# Fitting a helical minibinder to a DUF4254 protein

This site asks a binder to handle charge and grease together. Arginines project from the target's helices and from a long neighbouring loop, which also carries nonpolar side chains. Covering those side chains risks taking water away from the charges beside them.

The target is a DUF4254 domain-containing protein from an Acidobacteriota bacterium, and the binder has 81 residues. Every structure and binding effect here is computed, and none is measured.

Target sequence: MTGYYGKPLLLKILFVMGLLSSQAGGPNRCLPDRDRKALDKNSGPIERFLLLAKIGERQTSRLGGPFPAQPTWGEQRPLRGQRSPAEVLDVHDCAWSELLEELFDWKPQHPHDRDAIQELLRRARRVEKKLIDLRQTGTAYHPAPTEIDSRLQTSLQRIREVEERLLTLSN

Starting binder: SEEEEIQRRMEEAAARMEKARDELDEALGKVDKDTRDELLDIFFELREAANRLYQGPATMARADEVFAKLEKLEKAIKKVT

Folding the sequences together gives this model.
């Protein structure tokens, strides 16, 4: 690794620009209208954090294995209006990314904020465990498309970033 | 005999869930978006409870949870049909 800034620096700039350009859909636009409306009714930061975590965690239920009397992933009949796994993960990543952004400049002000941080941590850890289990079970139990597994890894990285921030705030 | 009762309930639940899923799919084509989202939320909560019952240790508590959520789904479908 030399001090050369050519292509490695350009790749870092493109990565950051890629993150910014994902805002073409915007965090607020990637949530279902019902969830966005619920968030807009909450002005307090703690209430917003908890609701974002609930929205994100709810998505893991939508990625669970097949209904007990149903075939594998590839044979499951989707219900009318059911989001695809990729769309579900888009909502998941959107909710946790918005939470991470709101946590960026926030600091606990009151003793009860510690309780909220712990609840957020519990939810994030449950989500991480479910995503790990889904990757193992989904791959071994019913082969998911390669892009879904790649999306699950991205979602895992996002939840781990949230956990890391929450642990920092727990001091 | 508790294990036999759990197995009987699991067989009943599987049959009723299959019927409810077909009825749900038909109902989802007839309702507005907000009602559709509500029905789907109920369905996915049932599916998660069913996964706990069928893919983990089978207990009467887990069977009770499945039947409660199944009745909730069945009632919600009936309201819109």
């Amino acid at each position: 690794m030399t001090g050369y800034y050519g292509k490695p620096l350009l790749l870092k700039i493109l990565f950051v620009m890629g993150l910014l350009s994902s805002q073409a859909g915007g965090p607020n636009r990637c949530l279902p209208d019902r969830d966005r409306k619920a968030l807009d009714k909450n002005s307090g930061p703690i209430e917003r954090f908890l609701l974002l975590a609930k929205i994100g965690e709810r998505q893991t239920s939508r990625l669970g294995g097949p209904f007990p009397a149903q075939p594998t992933w590839g044979e499951q009949r989707p219900l009318r209006g059911q989001r695809s796994p990729a769309e579900v993960l888009d909502v998941h990543d959107c909710a946790w990314s918005e939470l991470l952004e709101e946590l960026f400049d926030w600091k606990p002000q009151h003793p009860h904020d510690r309780d909220a941080i712990q609840e957020l941590l519990r939810r994030a850890r449950r989500v991480e465990k479910k995503l790990i289990d889904l990757r193992q079970t989904g791959t071994a139990y019913h082969p998911a498309p390669t892009e879904i597994d790649s999306r699950l890894q991205t979602s895992l990285q996002r939840i781990r970033e949230v956990e890391e921030r929450l642990l920092t705030l727990s001091n | 005999s508790e294990e036999e009762e759990i197995q009987r309930r699991m067989e009943e639940a599987a049959a009723r869930m299959e019927k409810a899923r077909d009825e749900l799919d038909e109902a989802l084509g007839k309702v507005d978006k907000d009602t559709r989202d509500e029905l789907l939320d109920i369905f996915f909560e049932l599916r998660e409870a069913a996964n706990r019952l069928y893919q983990g240790p089978a207990t009467m508590a887990r069977a009770d949870e499945v039947f409660a959520k199944l009745e909730k789904l069945e009632k919600a479908i009936k309201k819109v049909t």

Each trial modifies the best design so far, and every substitution is in the binder.

## The two helices along the target's loop

Trial 1 puts methionine in place of Phe43, in helix 2. Predicted affinity relative to the starting design falls. Both side chains rest against target Phe67 and Leu79, but a flexible methionine may fill that space less firmly than a ring. Helix 2 gains a few contacts elsewhere, while binder Glu18 and Asp22 lose their salt bridges to target Arg77.

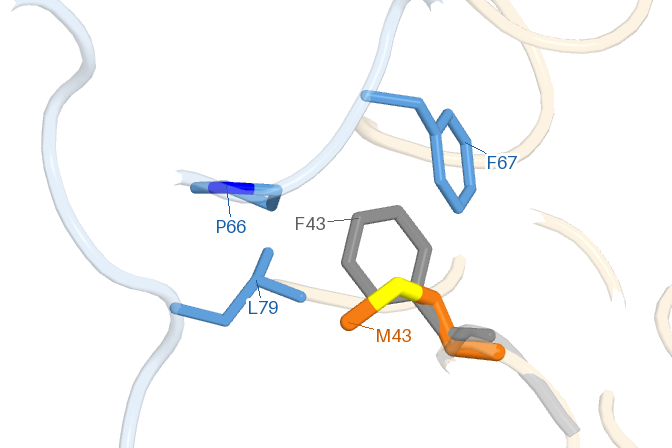
Methionine replaces Phe43 near target Pro66, Phe67 and Leu79, with the old side chain gray, the new one orange and target residues blue. Each close-up shows one of several predicted models, with close polar atoms joined by dashes; the text follows the consensus of the predictions, so the two can differ.

Trial 2 places aspartate at Glu26 and serine at Gly29, both in helix 1. This variant is expected to bind less tightly, and it has no reliable modelled pose. The original residues only graze target Arg80, so the contacts do not explain the loss.

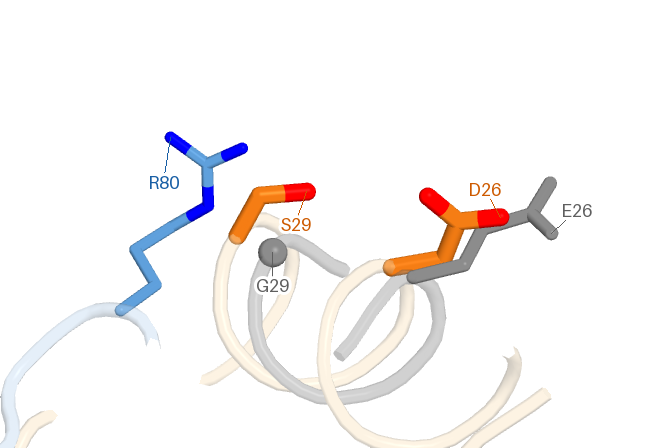
Asp26 and Ser29 are shown with target Arg80.

Trial 3 has phenylalanine in place of Leu40 and proline in place of Asp41. The prediction: far worse, with no dependable placement. Leu40 lies against target Leu79, and Asp41 pairs with target Arg34 and Arg62. Proline removes that charge and may distort helix 2, though the larger ring could also contribute.

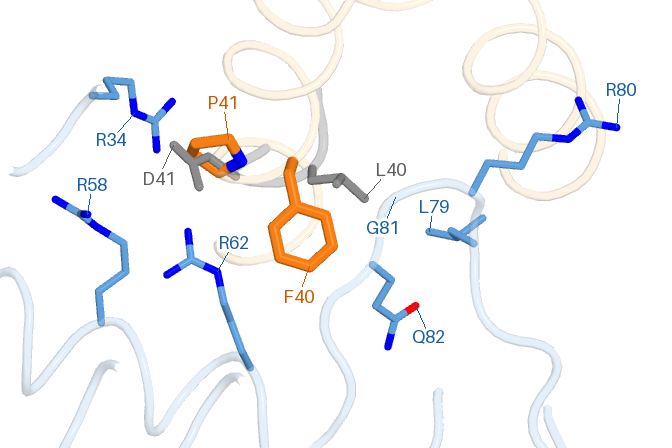
Phe40 and Pro41, overlaid on the earlier pose, appear near target Arg34, Arg62 and Leu79.

Trial 4 changes Leu28 to phenylalanine, Lys33 to arginine and Glu48 to aspartate. Predicted affinity drops sharply, and the pose becomes uncertain. On the target, Leu28 touches Leu79, Lys33 pairs with Asp33, and Glu48 reaches Ser61 and Lys130. All charges are preserved, which suggests that size or reach matters somewhere among these positions.

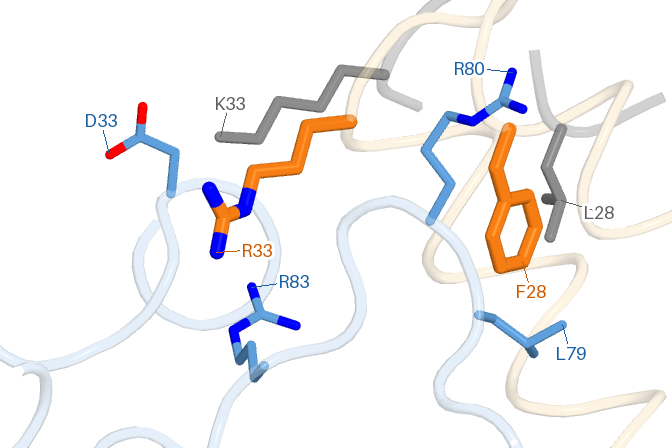
Phe28 and Arg33 are shown with target Asp33, Leu79, Arg80 and Arg83.

Trial 5 puts aspartate in place of Arg47, in helix 2. The variant is expected to bind more tightly. Arg47 leans on target Phe67, whereas Asp47 hydrogen-bonds to target Tyr141. Binder Arg21 also shifts from the like-charged side chain of target Arg77 toward Trp73 and Gln76. Exchanging a positive charge for a negative one plausibly suits this arginine-rich surface. Asp47 is carried forward.

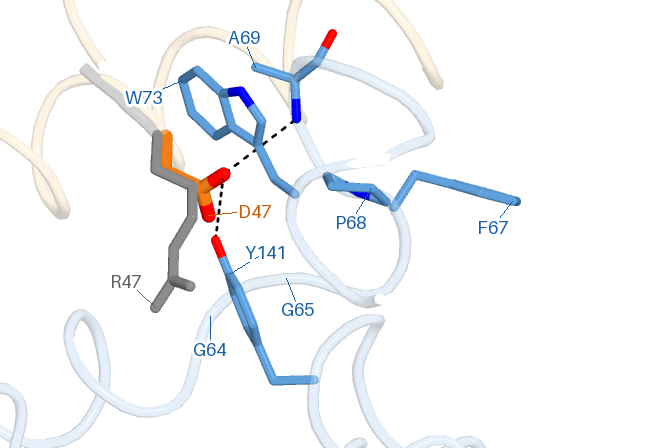
Aspartate replaces Arg47 near target Phe67, Trp73 and Tyr141.

## Facing the target's arginines and Leu79

Trial 6 introduces methionine at Glu18, phenylalanine at Asp34 and glutamine at Asp41. The computed verdict: far worse, without a trustworthy pose. Glu18 now only brushes the target, but Asp34 pairs with target Lys37, and Asp41 with target Arg34, Arg58 and Arg62. Losing these ion pairs is a likely cause, although no substitution is tested alone.

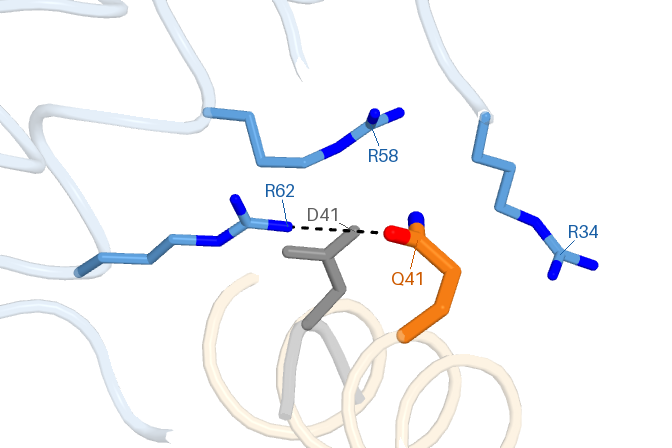
Glutamine replaces Asp41 beside target Arg34, Arg58 and Arg62.

Trial 7 has glutamine in place of Asp25, in helix 1. Predicted affinity stays about level. The salt bridge to target Arg77 goes, but glutamine keeps the contacts with target Leu79 and Arg80 and adds a hydrogen bond to the backbone of Pro78. The exchange appears roughly even, and Asp25 stays for now.

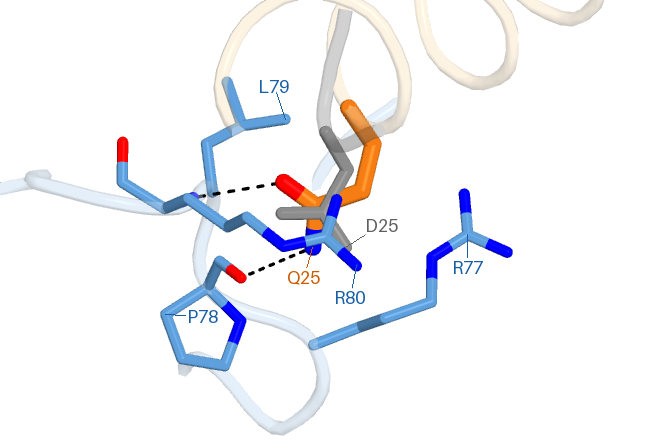
Glutamine replaces Asp25 along target Arg77, Pro78, Leu79 and Arg80.

Trial 8 changes Leu28 to serine, Asp41 to glutamate and Phe44 to tyrosine. Binding is expected to be much weaker, and no convincing pose emerges. Serine shrinks the surface offered to target Leu79 and Arg80, and glutamate lengthens the acid facing the arginine cluster. Tyrosine adds a hydroxyl where Phe44 nestles against target Ser61, Arg62, Gln82 and Tyr141. Any of these could be responsible.

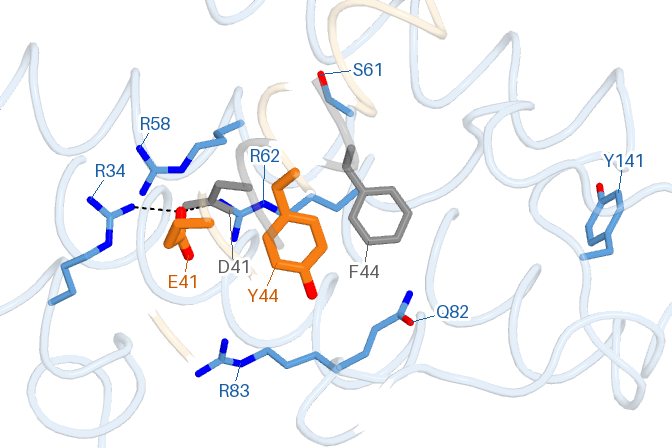
Glu41 and Tyr44 are shown among target Arg34, Arg58, Ser61, Arg62 and Gln82.

Trial 9 puts arginine in place of Ala14 and asparagine in place of Glu48. The prediction: worse. The backbone of Ala14 hydrogen-bonds to target Gln70, while Arg14 finds no stable partner. Asn48 loses the hydrogen bond to target Ser61 and hardly reaches it. Binder Asp34 also lets go of target Lys37. Lost contacts and a more positive binder may both matter.

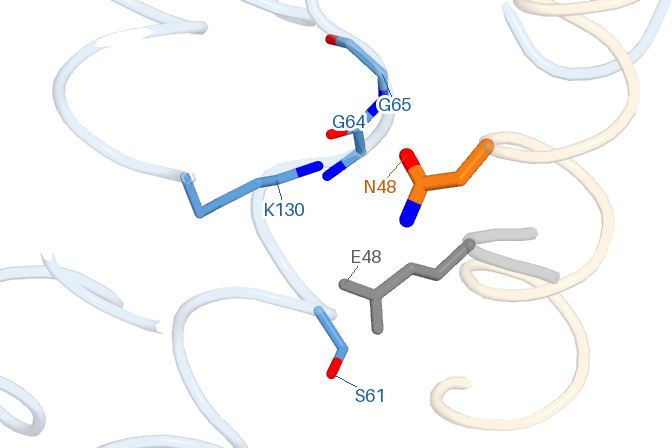
Asparagine replaces Glu48 near target Ser61 and Lys130.

Trial 10 has lysine in place of Glu18. Predicted affinity is essentially unchanged, and Glu18 is retained. Either residue merely skims target Thr72 and Trp73, which probably explains why reversing the charge matters so little here.

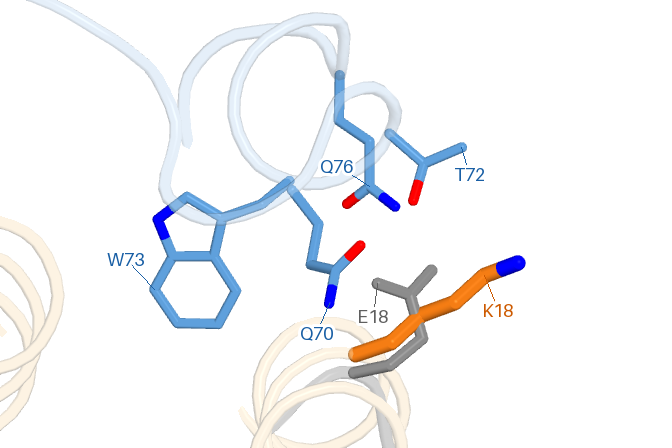
Lysine replaces Glu18 near target Gln70, Thr72, Trp73 and Gln76.

Trial 11 introduces glutamine at Leu28, aspartate at Leu40 and glutamate at Asp41. The variant is expected to bind far less tightly, and its placement is unresolved. Both leucines cover target Leu79, so polar replacements plausibly spoil that nonpolar patch. As in trial 8, the effect of Glu41 cannot be separated out.

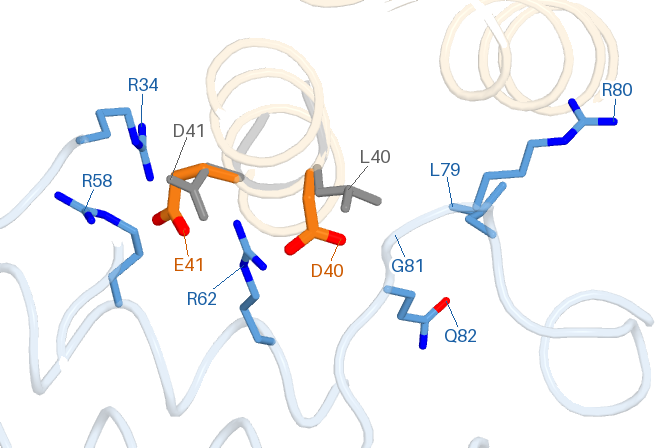
Asp40 and Glu41, overlaid on the earlier pose, appear near target Arg34, Arg58, Arg62 and Leu79.

Trial 12 puts phenylalanine in place of Ala14 and leucine in place of Arg21. The computed verdict: far worse, with no reliable pose. Arg21 lies along target Trp73, Gln76 and Leu79, hydrogen-bonding to Gln76 and the backbone of Arg77. A leucine side chain cannot make those bonds, and the bulk at position 14 may add crowding.

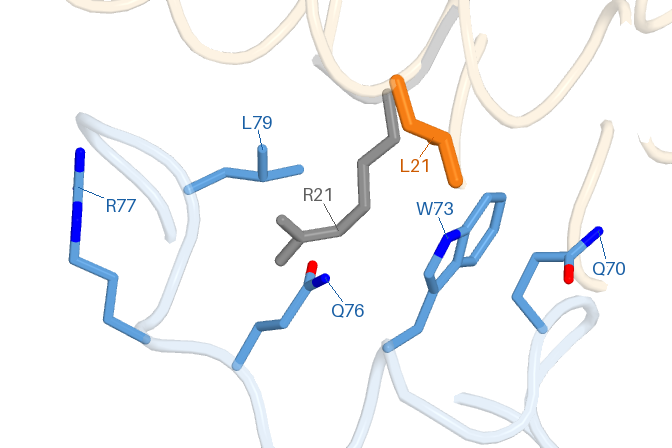
Leu21, overlaid on the earlier pose, is shown with target Trp73, Gln76, Arg77 and Leu79.

Trial 13 changes Arg21 to glutamine, Asp34 to tyrosine and Phe44 to threonine. Predicted affinity falls steeply, and the binder cannot be placed with confidence. Glutamine has less reach along the loop, tyrosine cannot form the salt bridge to target Lys37, and threonine removes the ring against target Arg62. Their separate costs are unknown.

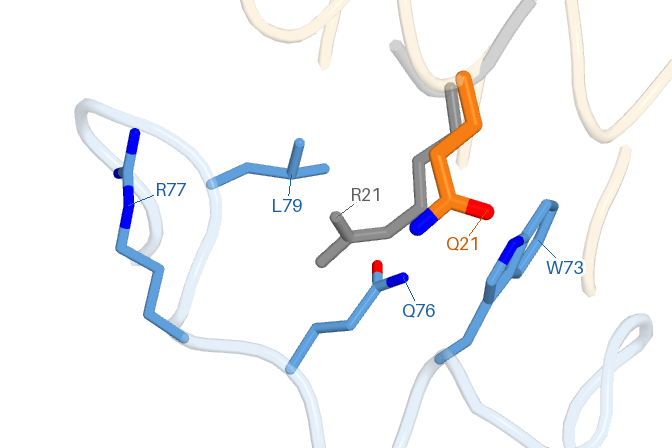
Gln21, overlaid on the earlier pose, is shown with target Trp73, Gln76, Arg77 and Leu79.

## Around target Arg34 and Arg83

Trial 14 has glutamine in place of Asp25, glutamate in place of Asp37 and phenylalanine in place of Gln55. The variant is expected to bind more tightly than the best design so far. Glu37 keeps aspartate's salt bridge to target Arg83, adds one to Arg62, and lies against Pro32 and Arg34. Phe55, like the glutamine before it, contacts target Phe67, and Gln25 again bonds to the loop backbone. Since Gln25 alone is about neutral, the gain probably involves position 37 or 55. All three are carried forward.

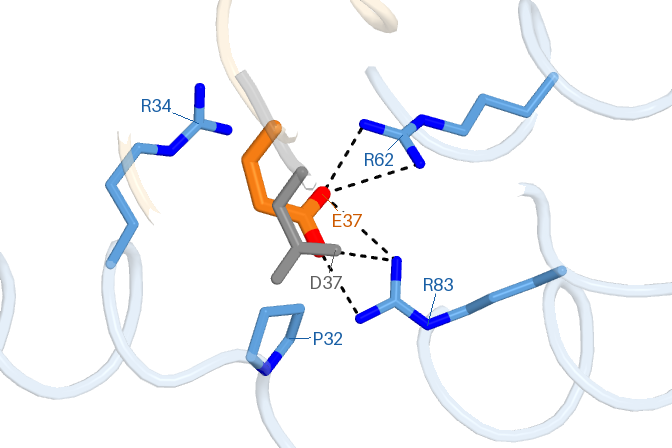
Glutamate replaces Asp37 among target Pro32, Arg34, Arg62 and Arg83.

Trial 15 puts tyrosine in place of Glu37. The prediction: far worse, with no credible pose. This single change removes the carboxylate shared by target Arg62 and Arg83 and inserts a bulky ring. The position appears to need an acid, a slimmer side chain, or both.

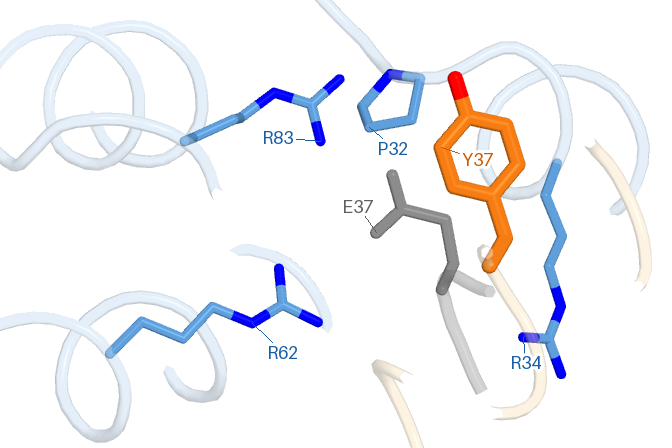
Tyrosine replaces Glu37 near target Pro32, Arg34, Arg62 and Arg83.

Trial 16 places leucine at Arg36 and aspartate at Glu38. Predicted affinity rises. Arg36 only grazes target Arg80 and Gly81, whereas Leu36 settles against Gly81 and takes away a nearby positive charge. Asp38 forms a salt bridge to target Arg34, which Glu38 scarcely touches. Binder Arg21 also gains a salt bridge to target Glu75. Either substitution may supply the benefit, and both are kept.

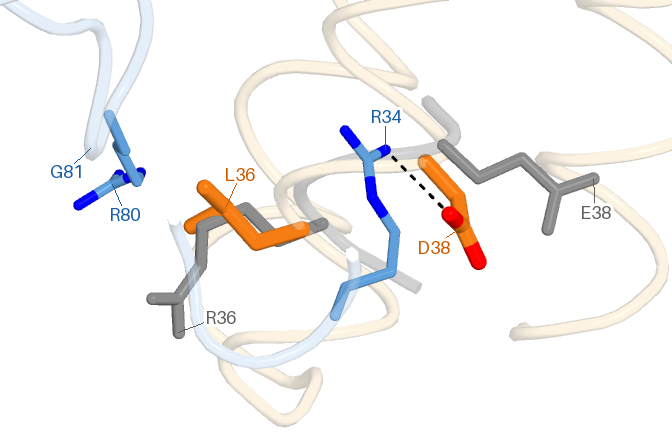
Leu36 and Asp38 are shown with target Arg34, Arg80 and Gly81.

## The whole interface

The best design overall comes from trial 16 and carries Gln25, Leu36, Glu37, Asp38, Asp47 and Phe55. It is predicted to bind far better than the starting design, with a confidently modelled interface.

Final binder: SEEEEIQRRMEEAAARMEKARDELQEALGKVDKDTLEDLLDIFFELDEAANRLYFGPATMARADEVFAKLEKLEKAIKKVT

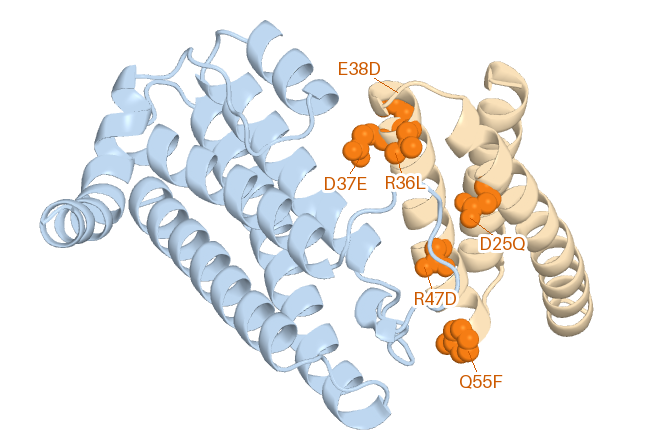
The final complex shows the target in pale blue and the binder in pale orange, with side chains that differ from the start as orange spheres.

The predictions favor an acidic face on helix 2. Binder Glu37, Asp38 and Asp41 engage the target's cluster of Arg34, Arg58, Arg62 and Arg83. Binder Asp34 pairs with target Lys37, and Glu48 reaches target Ser61 and Lys130. Aspartate is preferred to arginine at position 47, although its bond to target Tyr141 is absent from the final model.

They also favor nonpolar cover for target Leu79, from binder Leu24, Leu28, Leu40 and Phe43. Binder Phe44 lies against target Arg62, Leu36 against Gly81, and Phe55 ends up on Pro68. Binder Arg21 and Gln25 hydrogen-bond to the loop backbone, with aspartate serving about as well at position 25.

The changes to avoid on single-substitution evidence are tyrosine at 37 and methionine at 43. Replacing Arg21, Leu28, Asp34, Leu40, Asp41, Phe44 or Glu48 also looks risky, though each is only tested alongside other changes.